# Reading a nanobody's interface with ribosomal protein bS16

The surface this nanobody covers is a stretch of beta strands and neighboring loops, where hydrophobic side chains lie among polar and charged ones. It belongs to the small ribosomal subunit protein bS16 from Acidobacteriota. All structures and changes in binding described here come from computation, not experiment.

Target sequence: MLAIRLARQGTSKKPFYRVLLLEKSSARNGRSLEILGTYNPVPNPALIDLNVERIEYWRSHGAQVSDTVANLLRRVKERATAAPAA

Starting nanobody: QVQLVESGGGLVQAGGSLRLSCAVSGRTDDTLIYGWFRQAPGKEREFVAGIFVHSGKTYVADSAKGRFTISRDNAKNSVYLQMDSLKPEDTALYYCAASLSFVPLEDLSTSDIDYWGQGTQVTVSS

Computed backbone of the complex, before any changes:
């Protein structure tokens, strides 16, 4: 079973996360199959770089998206629709 | 561990165009941002444009906004800088850059860069 979830990177004072495609049957330190994005919560607004098309592709093919990644997807889509330049 | 090789520089008349290419090789999985910087004689290296690797979102420095475009072809492992409406002030050594840091593109500086290319010269004559 494939899953898409965050993996912590960066220092303890400045959290930095990758969005990964993983095989759920492996240990938590298993190798990722694909890197799908990056998340840095420190800036305001938070910095989010997602390959949305690739994430949606895997979701449509049965990958389970964690609640935290689903939240990031929603936030990226909301930012794209809510903030047109003047 | 990441190698960057620029090409496409040269001499061009003011108002002309050039396209710079950056061939990317090595272990690139940890790279989060690619960018272009430039250094004119007697000046410090300055940011020109940057691109996020997953979304392809870009930012171009104000001095080049509307004239330069950064793009990336992941299948070819290449980063490009399309430069239009060139001015003599654009004369500089142009560097491809890669960052393992994840910072807003508008704040990208030389201190954020982990790998540099050797540079390609762009000279714009009046």
């Amino acid at each position: 079973m494939l899953a898409i979830r965050l993996a912590r990177q960066g220092t303890s004072k400045k959290p930095f996360y990758r969005v990964l495609l993983l095989e759920k049957s492996s240990a938590r330190n298993g190798r990722s199959l694909e890197i799908l994005g990056t998340y840095n919560p420190v800036p305001n607004p938070a910095l989010i770089d997602l390959n949305v098309e690739r994430i949606e592709y895997w979701r449509s093919h049965g990958a389970q998206v964690s609640d935290t990644v689903a939240n990031l997807l929603r936030r990226v889509k909301e930012r794209a629709t809510a903030a047109p330049a003047a | 561990q990441v190698q960057l090789v620029e090409s496409g520089g040269g001499l061009v008349q003011a108002g002309g165009s050039l396209r710079l290419s950056c061939a990317v090789s090595g272990r690139t999985d940890d790279t989060l941002i690619y960018g272009w910087f430039r250094q004119a004689p007697g000046k410090e290296r300055e940011f020109v444009a940057g691109i996020f690797v997953h979304s392809g979102k870009t930012y171009v420095a104000d001095s080049a906004k509307g004239r330069f475009t950064i793009s990336r072809d992941n299948a070819k492992n290449s980063v490009y800088l399309q430069m239009d409406s060139l001015k003599p002030e654009d004369t500089a050594l142009y560097y491809c850059a890669a960052s393992l840091s994840f910072v807003p593109l508008e704040d990208l500086s030389t201190s954020d860069i982990d790998y540099w290319g050797q540079g390609t010269q762009v000279t714009v004559s009046s």

Residues are numbered sequentially along each chain, not by an antibody scheme. Each candidate edits the template, meaning the best design so far, and is compared with it. Edits fall in the binder's three recognition loops, CDR1, CDR2 and CDR3.

## Candidate 1

What happens when aspartate 114 is changed to threonine in CDR3?

Prediction: The candidate ranks higher and becomes the template. The edit removes a negative charge, but neither side chain touches the target steadily, so the contacts do not explain the gain.

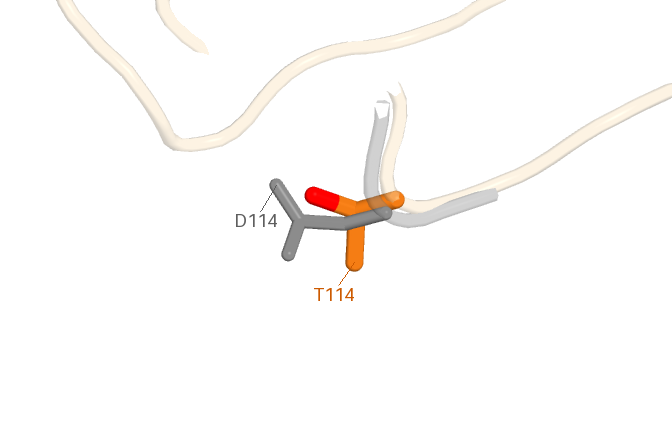
Aspartate 114 to threonine, with no target residue near enough to draw; close-ups show old side chains in gray, new ones in orange and target residues in blue. These views use one predicted model apiece and draw its polar contacts as dashes; a bond that most other predictions lack is treated as absent in the text.

## Candidate 2

How does the binder fare with leucine 32 to aspartate in CDR1 and phenylalanine 52 to histidine in CDR2?

Prediction: It is far less likely to bind, and the template stays. Leu32 rests on the target's Phe16 and Thr38, and Phe52 on its Leu47 and Asp49. With both replaced, the model cannot place the binder reliably. More polar side chains may suit these contacts poorly, but the edits cannot be judged separately.

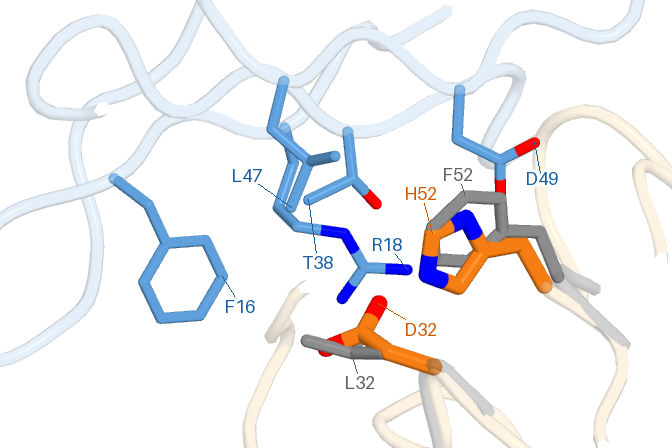
Leucine 32 to aspartate and phenylalanine 52 to histidine, overlaid on the earlier pose, with target Phe16, Arg18, Thr38, Leu47 and Asp49.

## Candidate 3

What does leucine 32 to arginine do on its own?

Prediction: Binding is greatly reduced, so the edit is dropped. Leucine's contacts with the target's Phe16 and Thr38 give way to an uncertain docking. A long, charged side chain probably fits badly here, and the target's nearby Arg18 could repel it.

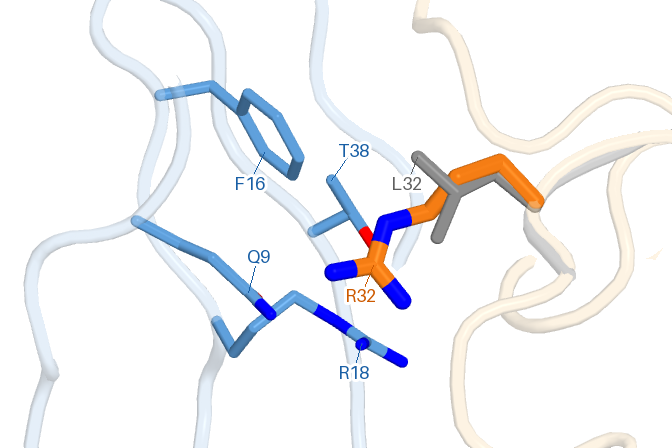
Leucine 32 to arginine, overlaid on the earlier pose, with target Gln9, Phe16, Arg18 and Thr38.

## Candidate 4

What follows from serine 55 to threonine in CDR2?

Prediction: This candidate ranks far lower and is set aside. Ser55 hydrogen bonds to the target's Asp49 through both backbone and side chain, whereas the threonine version has no dependable placement. Threonine keeps the hydroxyl but adds a methyl group, which suggests there is little room to spare.

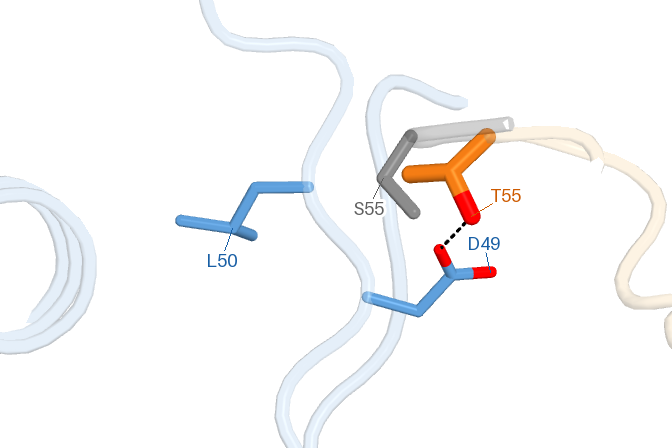
Serine 55 to threonine, with target Asp49 and Leu50.

## Candidate 5

Where does phenylalanine 102 to leucine, in CDR3, leave the design?

Prediction: Far below the template, which is kept. Phe102 lies across the target's Thr38, Tyr39, Asn40, Leu47, Ile48 and Asp49. Leucine retains Thr38, Asn40 and Leu47, including a backbone hydrogen bond to Asn40, but lets go of the rest. The binder's Phe52 also loses Leu47, and its His54 loses Asn51. Leucine seems to fill the ring's place incompletely, unsettling CDR2.

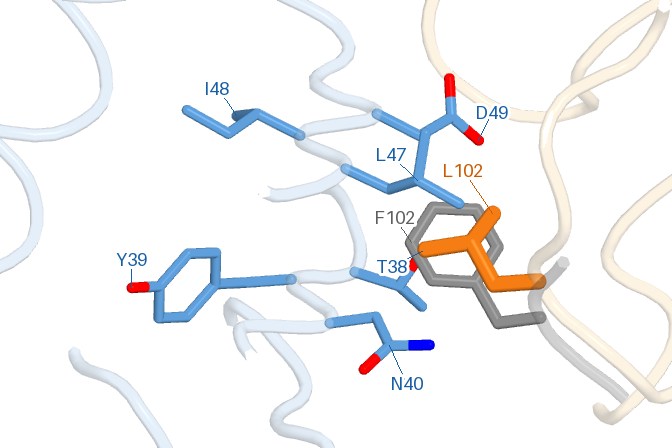
Phenylalanine 102 to leucine, with target Thr38, Tyr39, Asn40, Leu47, Ile48 and Asp49.

## Candidate 6

What comes of pairing phenylalanine 52 to tyrosine with phenylalanine 102 to serine?

Prediction: Binding is improved, and both edits enter the template. Tyr52 meets the target's Leu47 and Asp49 just as phenylalanine does. Ser102 gives up the ring's broad footprint and touches the target's Phe16 and Asn40, keeping the backbone hydrogen bond to Asn40 and adding one from its side chain. Elsewhere, the binder's Leu32 loses Thr38 and its His54 loses Asn51.

Serine may permit a different, polar fit that leucine cannot offer, though neither edit can be credited alone.

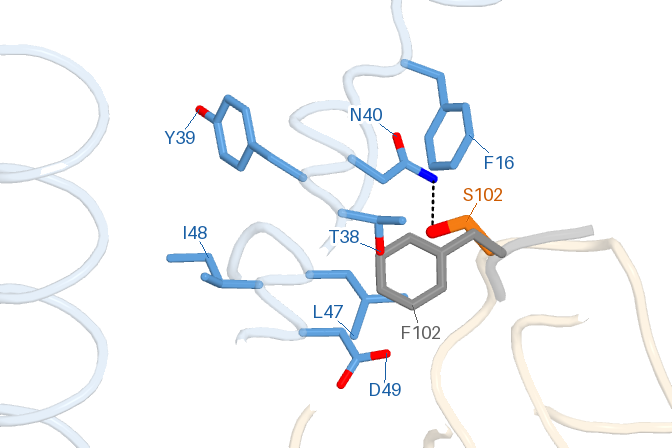
Phenylalanine 102 to serine, with target residues including Phe16, Thr38, Asn40, Leu47 and Asp49.

## Candidate 7

How do serine 102 to tyrosine and proline 104 to isoleucine act together in CDR3?

Prediction: The pair makes binding far less likely, and neither is kept. In the template, Ser102 hydrogen bonds to the target's Asn40, and Pro104 leans on its Pro43. The edited binder finds no convincing position. Added bulk or the loss of proline's rigidity could be responsible.

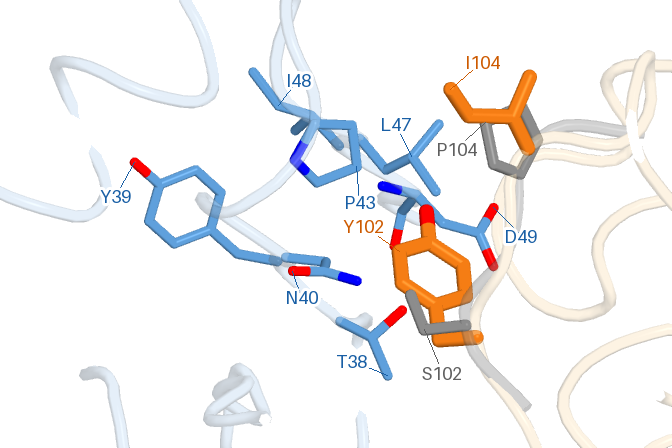
Serine 102 to tyrosine and proline 104 to isoleucine, with target residues including Asn40, Pro43 and Leu47.

## Candidate 8

What is the effect of leucine 32 to proline combined with tyrosine 52 to phenylalanine?

Prediction: The candidate ranks lower, leaving the template in place. Pro32 touches the target's Thr38 instead of Phe16, while Phe52 keeps Leu47 and Asp49. The binder's Ser102 no longer nestles against Asn40. Proline may reshape CDR1, or the missing tyrosine hydroxyl may matter; this pairing cannot tell us which.

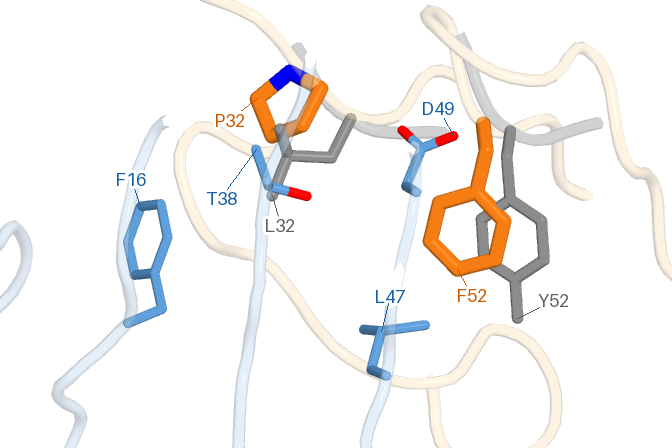
Leucine 32 to proline and tyrosine 52 to phenylalanine, with target Phe16, Thr38, Leu47 and Asp49.

## Candidate 9

How does the design respond to serine 55 to arginine?

Prediction: Binding is sharply reduced, and serine stays. Arg55 keeps the backbone hydrogen bond to the target's Asp49 but loses the side-chain one, and no salt bridge appears despite the opposite charges. The binder's Leu32 regains Thr38, which does not compensate. Together with threonine, this points to a site that needs a very small side chain.

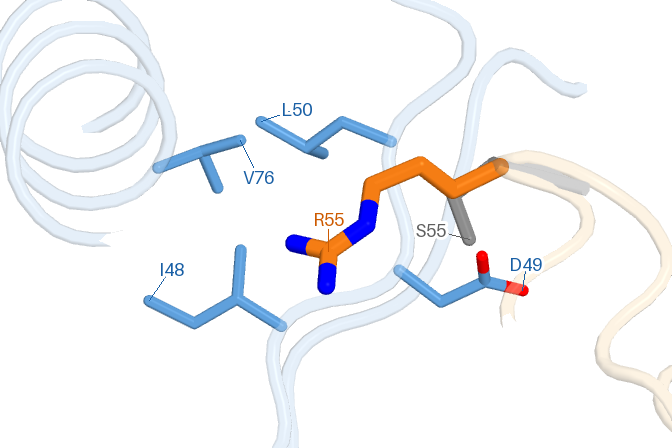
Serine 55 to arginine, with target Ile48, Asp49, Leu50 and Val76.

## Candidate 10

What does the model make of proline 104 to tyrosine?

Prediction: Binding is about the same, so the template keeps proline. Tyr104 retains the target's Pro43, reaches Leu47 and hydrogen bonds to the backbone of Pro45 and Ala46. The binder's Asp29 also picks up Ile35. These extra contacts bring no clear gain, perhaps because a more flexible loop offsets them.

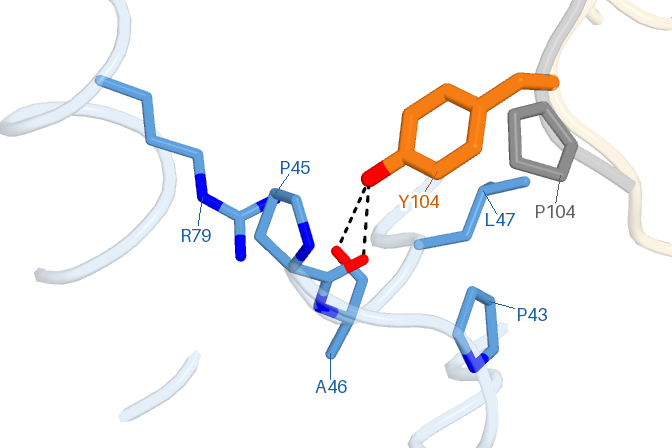
Proline 104 to tyrosine, with target Pro43, Pro45, Ala46, Leu47 and Arg79.

## Candidate 11

What happens with histidine 54 to tyrosine in CDR2?

Prediction: The design is more likely to bind and becomes the template. His54 lies against the target's Ile35, Leu36, Gly37, Asp49 and Leu50, with a backbone hydrogen bond to Asp49. Tyr54 preserves all of this and extends to Thr38. Its larger ring probably covers this mostly hydrophobic patch more fully.

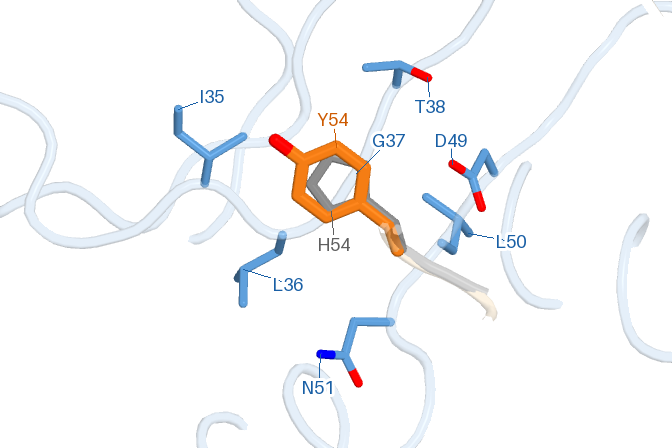
Histidine 54 to tyrosine, with target Ile35, Leu36, Gly37, Thr38, Asp49, Leu50 and Asn51.

## Candidate 12

And how does tyrosine 54 to leucine compare?

Prediction: It ranks far lower, and tyrosine is retained. Where Tyr54 spans the target from Ile35 to Thr38 and over to Asp49 and Leu50, leucine leaves the binding position unresolved. Hydrophobicity alone seems insufficient. Histidine and tyrosine both offer flat rings, which may lie over Gly37 better than a branched chain does.

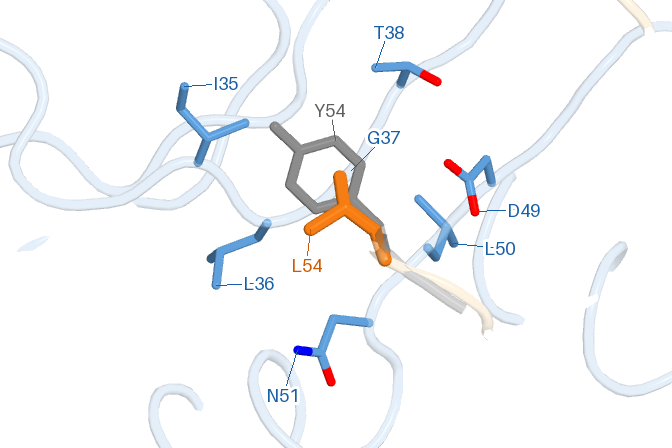
Tyrosine 54 to leucine, with target Ile35, Leu36, Gly37, Thr38, Asp49, Leu50 and Asn51.

## Candidate 13

What is the result of serine 101 to glutamate in CDR3?

Prediction: Binding is essentially unchanged, and the edit is not adopted. Neither residue makes lasting contact with the target, which may be why the charge is tolerated. The neighboring Ser102 loses its side-chain hydrogen bond to the target's Asn40 at no evident cost.

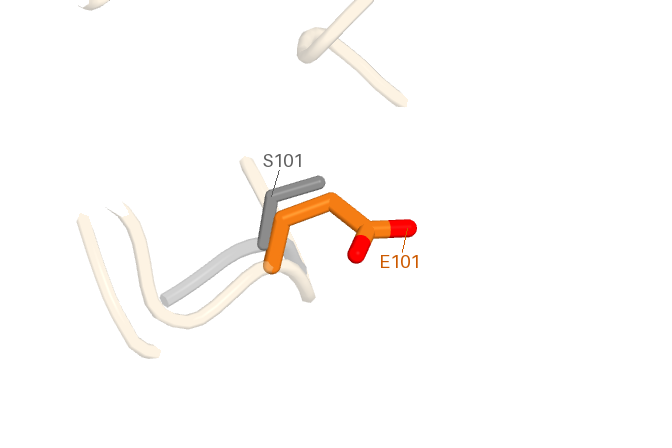
Serine 101 to glutamate, with no target residue near enough to draw.

## Candidate 14

How does serine 102 to tyrosine behave as a single edit?

Prediction: It makes binding far less likely, so serine remains. Ser102 sits against the target's Phe16 and Asn40, but with tyrosine no trustworthy complex emerges. This edit could therefore account for candidate 7 by itself. Since phenylalanine fits here in the starting design, the trouble may be the added hydroxyl, or crowding now that the binder has Tyr52.

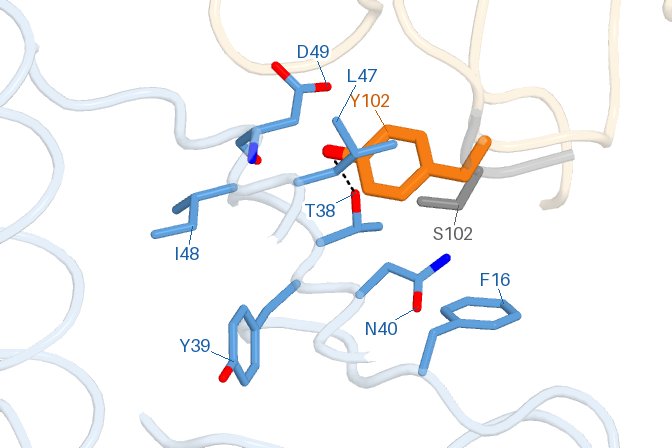
Serine 102 to tyrosine, with target residues including Phe16, Thr38, Asn40, Leu47 and Asp49.

## Candidate 15

What about leucine 32 to threonine?

Prediction: The candidate ranks about level with the template, which stands. Thr32 touches the target's Phe16 as leucine does, and the binder's Ser102 again sheds its side-chain hydrogen bond to Asn40. A modest, uncharged side chain that reaches Phe16 appears to be enough.

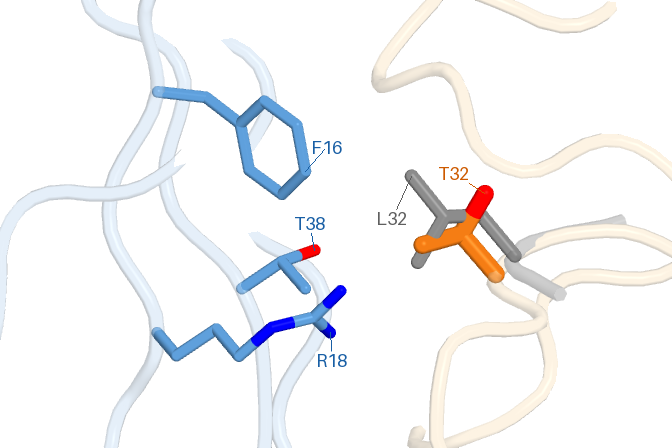
Leucine 32 to threonine, with target Phe16, Arg18 and Thr38.

## Candidate 16

What does tyrosine 52 to glycine do to the design?

Prediction: Binding is greatly reduced, and the template is unchanged. Tyr52 covers the target's Leu47 and Asp49, whereas glycine only grazes Asp49. The binder's Ser55 settles against Asp49, but its Pro104 comes away from Pro43. Removing the ring likely leaves a gap and loosens the neighboring loop.

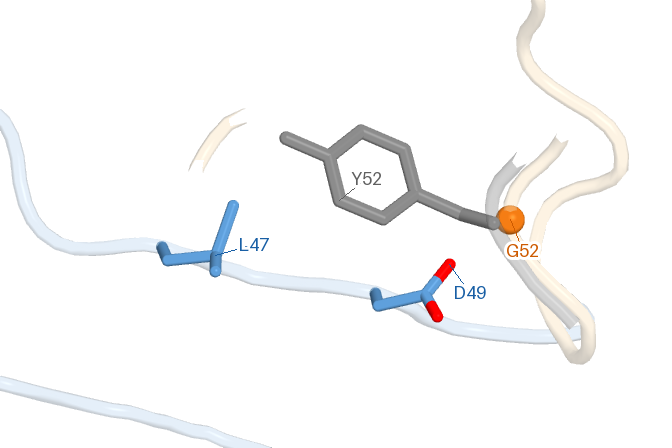
Tyrosine 52 to glycine, with target Leu47 and Asp49.

## The resulting design

Candidate 11 is the best overall. It ranks far higher than the starting nanobody, and its interface is modelled with confidence. It carries aspartate 114 to threonine, phenylalanine 52 to tyrosine, phenylalanine 102 to serine and histidine 54 to tyrosine.

Final sequence: QVQLVESGGGLVQAGGSLRLSCAVSGRTDDTLIYGWFRQAPGKEREFVAGIYVYSGKTYVADSAKGRFTISRDNAKNSVYLQMDSLKPEDTALYYCAASLSSVPLEDLSTSDITYWGQGTQVTVSS

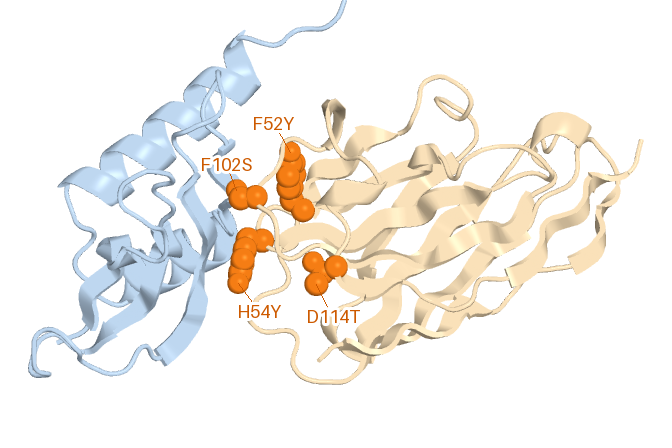
The final complex, with the target in pale blue, the binder in pale orange and the side chains that differ from the start as orange spheres.

## What this target wants from a binder

The predictions favor an interface centered on CDR2. Binder position 54 wants a flat ring over the target's Ile35 to Thr38 and Leu50, with tyrosine ahead of histidine. Position 52 wants tyrosine or phenylalanine against Leu47 and Asp49, and position 55 a serine that hydrogen bonds to Asp49.

In CDR3, they favor Ser102 beside the target's Asn40, in combination with Tyr52, although its side-chain hydrogen bond looks dispensable. Position 104 accepts proline or tyrosine against Pro43. Away from the interface, threonine is preferred to aspartate at 114. In CDR1, leucine or threonine at 32 suits the target's Phe16, and Asp30, never edited, forms a salt bridge with Arg18.

The predictions argue against arginine at 32, glycine at 52, leucine at 54, threonine or arginine at 55, and leucine or tyrosine at 102. They also caution that a similar side chain is not always a safe substitute, and that extra contacts need not raise a design's rank.